Mutational analysis of a nanobody designed against pantothenate synthetase

The site considered here on bacterial pantothenate synthetase posed a problem of mixed chemistry. Its helices and loops placed aromatic and aliphatic side chains among arginines, glutamines and a histidine, so a binder had to cover nonpolar surface without leaving polar groups stripped of water and unpaired. The binder was a 119-residue nanobody, and each round applied script-chosen mutations to the best design so far. All structures and changes in binding described here were predicted by a computational model, and none was observed experimentally.

Target sequence: MGALHEGHLTLMRAAKEATDFVIASVFVNPTQFGPNEDFDAYPRRFEEDCRKLESVGVDAVFHPQAADMYPQGFCTYVNVDGDITHKLCGAQRPIHFRGVATVVTKLFNITQADEAFFGQKDAQQVVVVCRFVQDMNLPVHINMVPIVREESGLARSSRNVYLSPEEKTAALVLSRSLRLAKDAYEKGERNAAVLKALVTKEIAGEPLAAIDYVDLFSFPALEAIETVDEKSLLALAVRIGKTRLIDNIILG

Starting nanobody: ELQLVESGGGLVQAGGSLTVSCAASGFDFRFSLMGWSRQAPGKERELVAAIDMFGSTEYADTVKGRFTISRDNAKNTLYLQMNSLKPEDTAMYYCAKALGMFEPDGYYWGQGTQVTVSG

Modelled complex:
């Protein structure tokens, strides 16, 4: 693992601020070591991760092996069907969400958590989790942690390293367009088509940007709406040069 | 070290069949979401088939009914059986492993094996 980074720690800080007892689920796969690596390094990496988690106030670590979670003969899964797995990024991976739903359900039952925290960066995953929690009457409250942004407003993403300086400037159109829609909403605009048009018009003014989608759905149901009169997700995907970026805001 | 080594590519006539395989090492294959992607010249990489740890499969519409993904967990091997091949199926085919349970768009790719469909 050794791969706990500031994004993970941000989630843990948010959980500690909101709750009395925080459990972190840490999966370190021993098979991630290369042929020349030694299992002796694994305990030190895990100890380092535990120190990072302790530094932000995590109270316990749940660290199962995959075989503990999925013993021989395991044949049960949780599947979320319907349009929410096909929306937004074109959802070419509905089978992925089946795996997510299954493991998250197991974690909720094992930990008996009252609340769980997920990053807004992966809004579709949050929607899938919210849906099966609701559909299965799970006694867990799902909290979404806001997108972590650079000072410029650009959403933090591993893909940002592929942007040239000119492209990084152009990419600010994503957050700027979403702010225009947010401002209009705060001034009373509730028409979904108008809010989406503000975003598409702003992005169209950037020569380096090409829109993949701009969508506005109820949240977390991800149903089409004509009027924003409940919590709603305004999400977009935009290609800046050859790099595809995503961003979103919640209205309401 | 995580490795994905594809093999079995080659030249085949339209309407023919070909099986490509992927030998996997450096991770627990049994619990991984695996897939096949392809990239034709001048086109973007496209995920054509995926299979999860439970054996559930997903296919791109362009290959559904013609391609079959399977896995052999005892041999740490992923397969793609391609039937009724068309010239449009010509591409470099890549074995793919999902990077993490919560990283839906993160994959590790192999080096690829070329499939060329003539006629």
């Amino acid at each position: 693992m050794g791969a706990l980074h500031e994004g993970h720690l941000t989630l843990m800080r948010a959980a500690k601020e909101a709750t009395d007892f925080v459990i972190a689920s840490v999966f370190v796969n021993p098979t991630q070591f290369g042929p020349n690596e030694d299992f002796d390094a694994y305990p030190r990496r895990f100890e380092e991760d535990c120190r990072k988690l302790e530094s932000v106030g995590v109270d316990a670590v749940f660290h199962p092996q995959a075989a503990d979670m999925y013993p021989q003969g395991f044949c049960t899964y949780v599947n979320v069907d319907g349009d929410i797995t096909h929306k937004l990024c074109g959802a070419q991976r509905p089978i992925h969400f089946r795996g997510v739903a299954t493991v998250v359900t197991k974690l909720f039952n094992i930990t008996q958590a009252d609340e769980a925290f997920f990053g807004q960066k992966d809004a579709q995953q949050v929607v899938v989790v919210c849906r099966f929690v609701q559909d299965m009457n799970l006694p867990v409250h799902i909290n979404m942690v806001p997108i972590v942004r650079e000072e410029s407003g650009l959403a933090r993403s591993s893909r940002n390293v592929y942007l040239s300086p000119e492209e990084k400037t152009a990419a600010l159109v994503l957050s700027r367009s979403l702010r225009l829609a947010k401002d209009a909403y705060e001034k009373g605009e509730r028409n979904a088509a108008v809010l989406k048009a503000l975003v598409t018009k702003e992005i169209a003014g950037e020569p380096l940007a090409a829109i993949d989608y701009v969508d506005l759905f109820s949240f977390p149901a991800l149903e089409a709406i004509e009027t924003v009169d409940e919590k709603s997700l305004l999400a977009l995907a935009v290609r800046i040069g050859k790099t595809r970026l995503i961003d979103n805001i919640i209205l309401g | 070290e995580l490795q994905l080594v594809e093999s079995g590519g080659g030249l085949v006539q339209a309407g023919g069949s070909l099986t490509v395989s992927c030998a996997a090492s450096g991770f627990d294959f049994r619990f991984s979401l695996m897939g096949w992607s392809r990239q034709a010249p001048g086109k973007e990489r496209e995920l054509v088939a995926a299979i999860d740890m439970f054996g559930s499969t997903e296919y791109a519409d362009t290959v559904k009914g013609r391609f079959t993904i399977s896995r052999d967990n005892a041999k740490n091997t992923l397969y793609l059986q391609m039937n009724s091949l068309k010239p449009e199926d010509t591409a470099m085919y890549y074995c793919a492993k999902a990077l993490g349970m919560f990283e839906p768009d993160g994959y590790y790719w192999g080096q690829g094996t070329q499939v060329t469909v003539s006629g």

Residues were numbered sequentially along each chain, without an antibody numbering scheme. All mutations were in the nanobody.

Round 1. F27H+D105W put a more polar ring in CDR1 and replaced a CDR3 carboxylate with an indole. The starting design could not be placed reliably on the target, so Phe27 and Asp105 had no assignable partners. Predicted affinity was about the same, and the starting design was kept. The variant's placement was also uncertain.

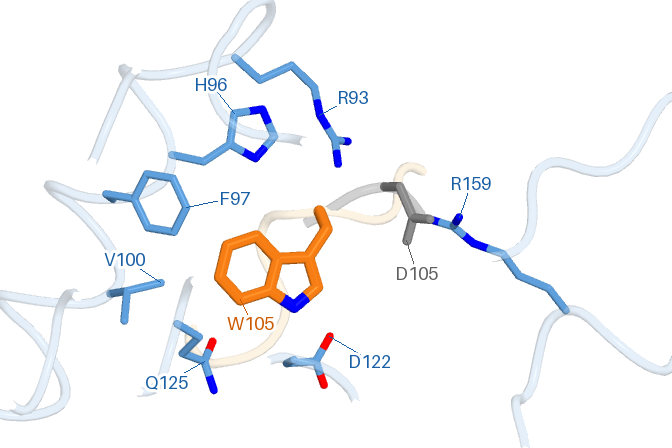
D105W near target Arg93, His96 and Arg159, with the old side chain in gray, the new one in orange and target residues in blue. These views use one predicted model apiece and draw its polar contacts as dashes; only those that persist from model to model count as bonds in the text.

Round 2. P104Y exchanged a CDR3 proline, whose contacts were unknown, for tyrosine. The mutation was predicted to impair binding and was dropped. No dependable binding geometry emerged to explain the result.

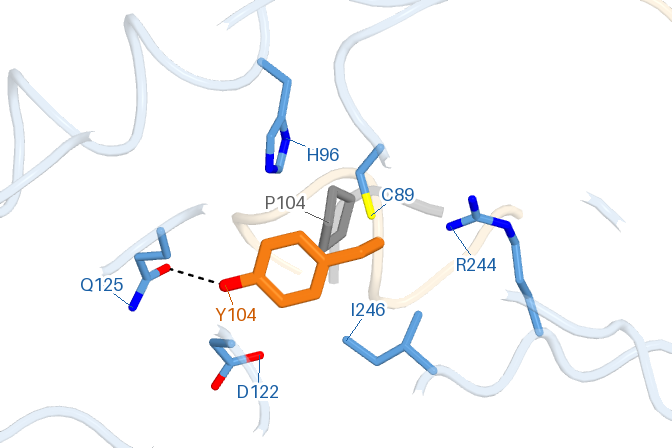
P104Y near target His96, Gln125 and Arg244, with the old binder laid onto the new pose.

Round 3. F54V+Y107L replaced aromatic residues in CDR2 and CDR3, neither with defined partners, by branched aliphatic ones. This variant underperformed the starting design in silico. Its position on the target remained unresolved, and the loss could not be assigned to either mutation.

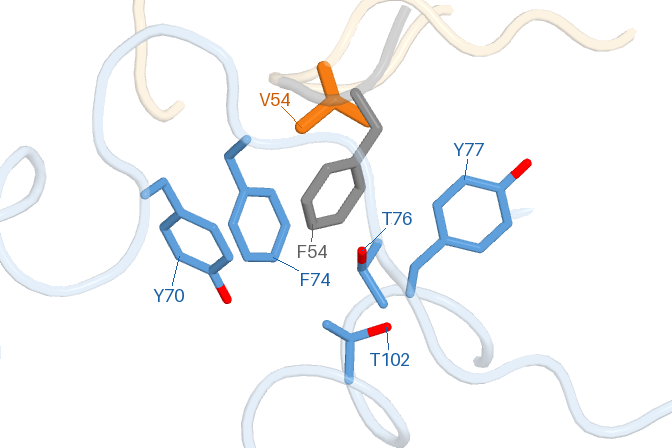
F54V with target Tyr70, Phe74 and Tyr77.

Round 4. F54L+F102H changed two phenylalanines of undetermined contacts, giving leucine in CDR2 and histidine in CDR3. The modelled interaction became weaker, and the pair was discarded. Loss of nonpolar surface may have contributed, but there was no trustworthy complex against which to check this.

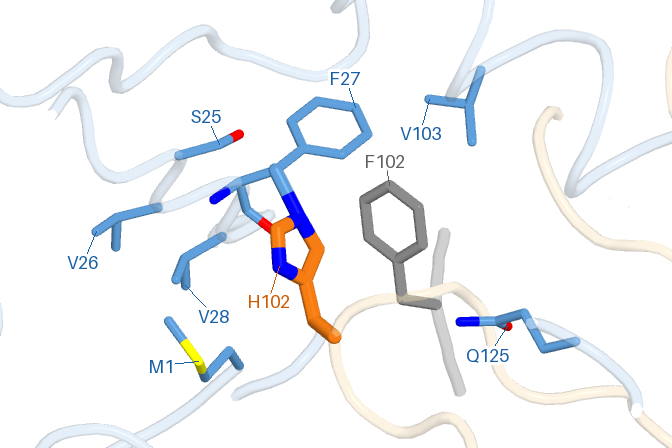
F102H with target Phe27, Val103 and Gln125.

Round 5. M101E introduced a negative charge in place of a CDR3 methionine that had no established partner. Predicted binding was essentially unchanged, so methionine stayed. With the orientation still uncertain, the result said little about whether this position would tolerate a charge once buried.

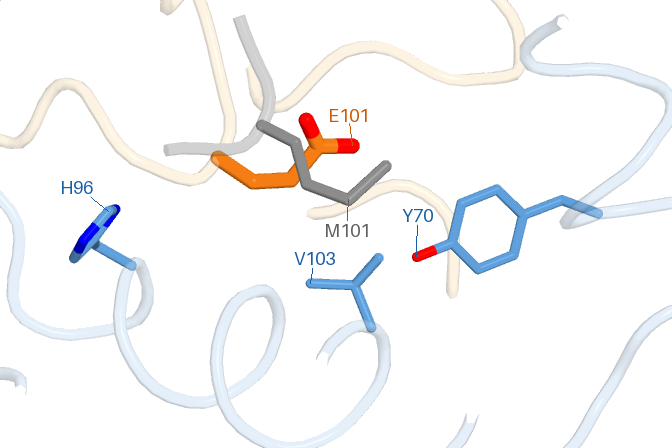
M101E with target Tyr70, His96 and Val103.

Round 6. F102M+P104E placed a flexible thioether and a carboxylate at two CDR3 positions whose contacts were undefined. The variant performed much like the starting design in silico and was not adopted. Neither new side chain could be located against the target with confidence.

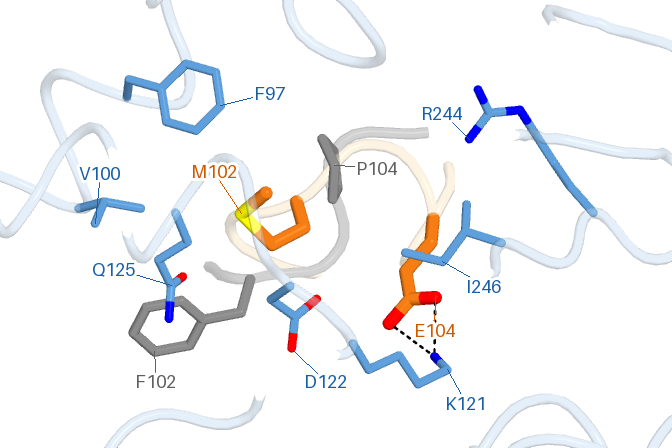
F102M+P104E near target Val100, Lys121, Gln125 and Arg244, with the old binder superimposed on the new pose.

Round 7. F54R+S56G added a positive charge to CDR2 and removed a nearby hydroxyl side chain, again at positions without known partners. Predicted affinity was lower than for the starting design, and no reliable contacts accounted for it. Like rounds 3 and 4, this hinted that Phe54 was useful in that background, although a second mutation confounded each comparison.

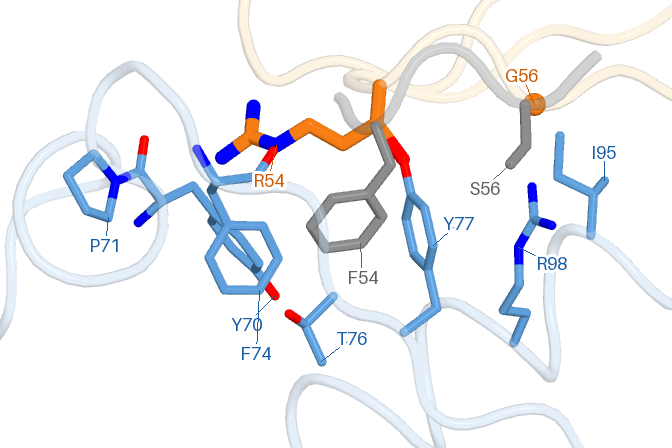
F54R+S56G with target Tyr70, Phe74, Tyr77, Ile95 and Arg98.

Round 8. E58L substituted leucine for a CDR2 glutamate with no assignable contacts. The product was expected to be a weaker binder, and glutamate was retained. The carboxylate may have offered a polar interaction that leucine could not, but the variant's placement was too doubtful to tell.

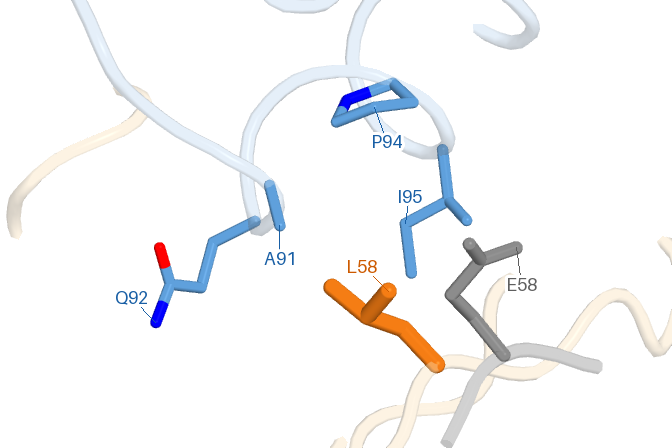
E58L with target Gln92, Pro94 and Ile95.

Round 9. S56F replaced a small polar CDR2 residue, also without defined partners, by phenylalanine. The modelled interaction became far stronger, making this the best design so far. The nanobody now took up a credible position, with its Phe56 lying against target Tyr77 and Arg98. A phenyl ring can pair favorably with both another ring and an arginine side chain, so it plausibly anchored CDR2 in a way that serine could not. Glycine, tried here in round 7, likewise offered no such surface.

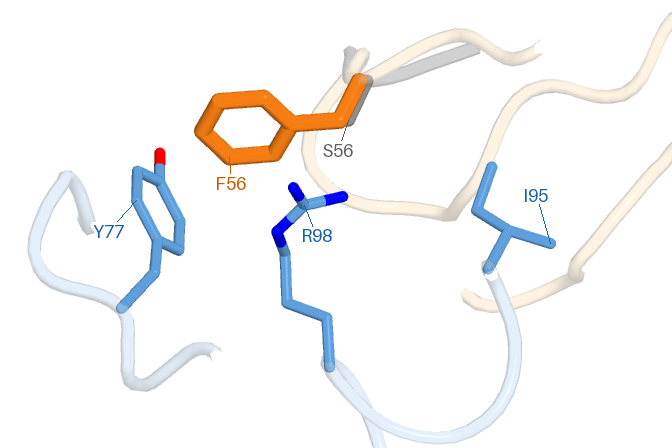
S56F with target Tyr77, Ile95 and Arg98.

Round 10. F54G+M101V shortened two side chains in the S56F design. Binder Phe54 had rested against target Tyr70, Phe74, Tyr77, Arg98 and Thr102, while binder Met101 had touched target Val103 and made a backbone hydrogen bond to His96. The pair was predicted to improve binding and was carried forward. Gly54 only grazed target Tyr77, whereas Val101 kept the hydrogen bond and met both Val100 and Val103 of the target. Elsewhere, binder Phe27 reached target Pro30, and binder Leu99 gained a backbone hydrogen bond to target Thr31. Binder Phe102 and Asp105 lost contact with target Val100 and Cys89, respectively. Valine may have fitted the aliphatic patch more compactly, or glycine may have let CDR2 relax, but the two contributions were not separated.

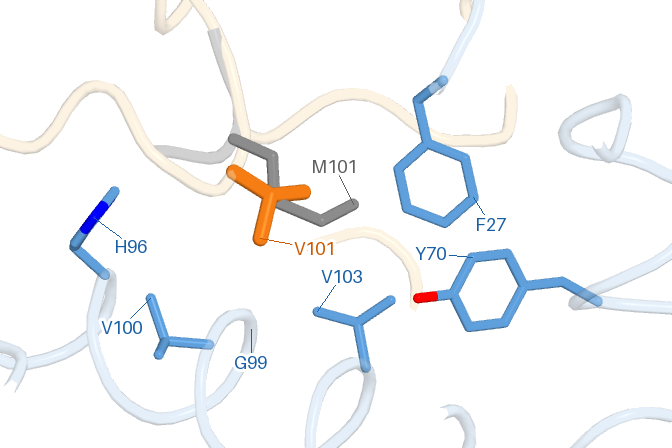
M101V with target His96, Val100 and Val103.

Round 11. Y107E put glutamate in place of a CDR3 tyrosine that had lain against target Arg93 and hydrogen-bonded to it. Predicted affinity hardly moved, and tyrosine was kept. Glu107 formed a salt bridge with the same arginine, and binder Asp105 regained contact with target Cys89. The charge pair probably did no more than offset the lost ring contact and the cost of desolvating a carboxylate.

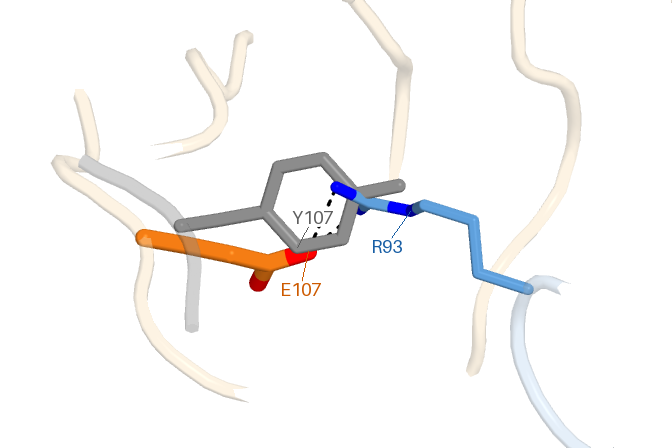
Y107E with target Arg93.

Round 12. G54V added a branched side chain where glycine had made only marginal contact with target Tyr77. The variant underperformed the best design so far by a wide margin in silico and was rejected. It could no longer be positioned reliably, so no contacts explained the loss. Size alone was an unlikely cause, because the larger phenylalanine had been accommodated in round 9. Branching close to the backbone may instead have disfavored the conformation that CDR2 needed.

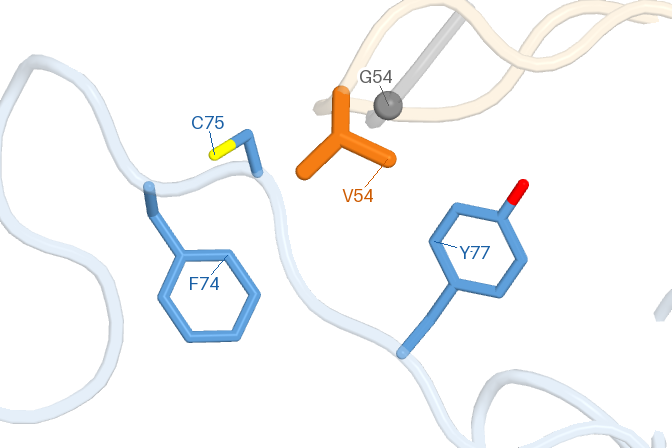
G54V with target Phe74, Cys75 and Tyr77.

Round 13. G100M introduced a long side chain at a CDR3 glycine that had lightly brushed target Asn29, Thr31 and His96. A weaker modelled interaction resulted, and glycine remained. Met100 reached target Gln32, but binder Phe27, Phe56 and Val101 parted from target Pro30, Tyr77 and Val100, respectively. Losses across all three CDRs suggested that the added bulk had shifted the nanobody on the surface.

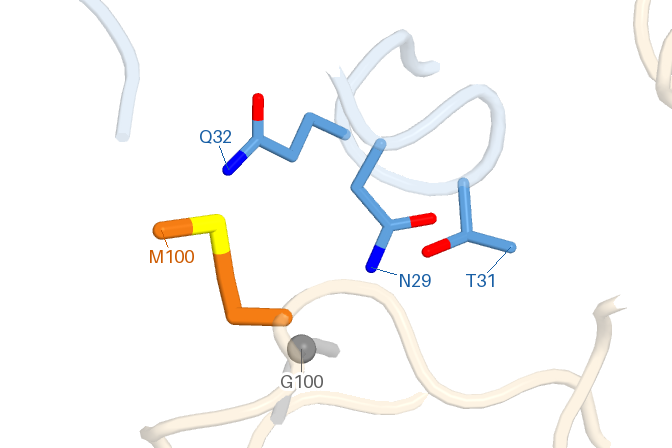
G100M with target Asn29, Thr31 and Gln32.

Round 14. F31I+A98K altered CDR1 and CDR3 together. Binder Phe31 had covered target Ala66, Ala67 and Tyr70, and binder Ala98 had scarcely reached target Thr31. Predicted affinity was higher, and both mutations were kept. Ile31 still met target Ala66 and Tyr70, while Lys98 hydrogen-bonded to target His96. Binder Arg30 gained hydrogen bonds to the backbone of target Tyr70 and Pro71 and settled against Gln72. Binder Phe27, Leu47 and Phe56 lost contact with target Pro30, Arg93 and Tyr77, respectively. The new hydrogen bonds may have outweighed the lost packing, although neither mutation could be credited alone.

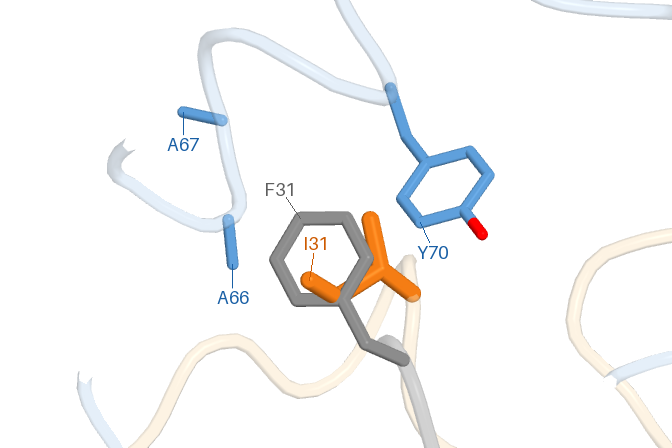
F31I with target Ala66, Ala67 and Tyr70.

The best design overall was that of round 14, which carried F31I+F54G+S56F+A98K+M101V. It was expected to be a far stronger binder than the starting nanobody, and its interface was modelled with moderate confidence.

Final nanobody: ELQLVESGGGLVQAGGSLTVSCAASGFDFRISLMGWSRQAPGKERELVAAIDMGGFTEYADTVKGRFTISRDNAKNTLYLQMNSLKPEDTAMYYCAKKLGVFEPDGYYWGQGTQVTVSG

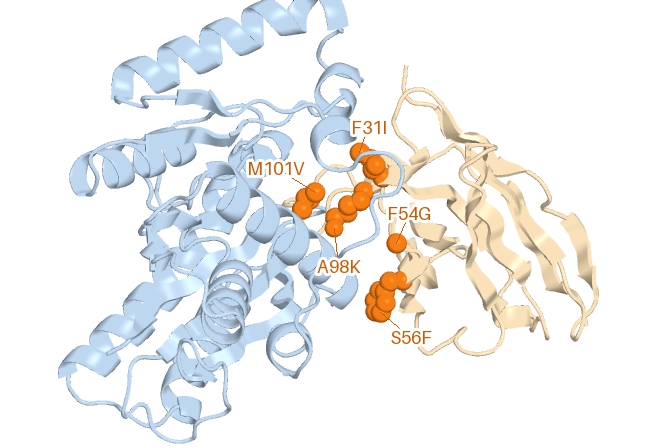
The whole final complex, with the target in pale blue, the binder in pale orange and side chains that differ from the start as orange spheres.

Taken together, the predictions favored a CDR2 that covered target Ile95 and Arg98 with both nonpolar and acidic groups. The clearest preference was for an aromatic ring at binder position 56, the only gain traced to a single mutation. Around it, binder Leu33 and Ala50 lay against target Ile95, binder Glu58 hydrogen-bonded to that residue's backbone, and binder Asp52 formed a salt bridge with target Arg98. The neighboring target patch of Ala66, Tyr70, Phe74 and Tyr77 accepted the nonpolar side chains of binder Ile31 and Met53.

In CDR3, the favored design offered hydrophobic residues at positions 101 and 102 to target Val100, Val103 and Val104. Binder Leu99 rested on target Thr31, and binder Pro104 on target Gln92 and His96. Long hydrogen-bond donors at binder positions 30 and 98 reached the target backbone and His96, respectively, while binder Glu44 and Asp105 paired with target Arg239 and Arg159. Most of these roles were inferred from the final model and were not tested individually.

The predictions disfavored valine at binder position 54 and methionine at 100, where glycine served better, as well as leucine at 58 and tyrosine at 104 in the starting background. They gave no advantage to trading the contacts of binder Tyr107 for a salt bridge. Overall, they favored nonpolar cover supported by matched polar partners, with small residues wherever the loops appeared to need room or flexibility.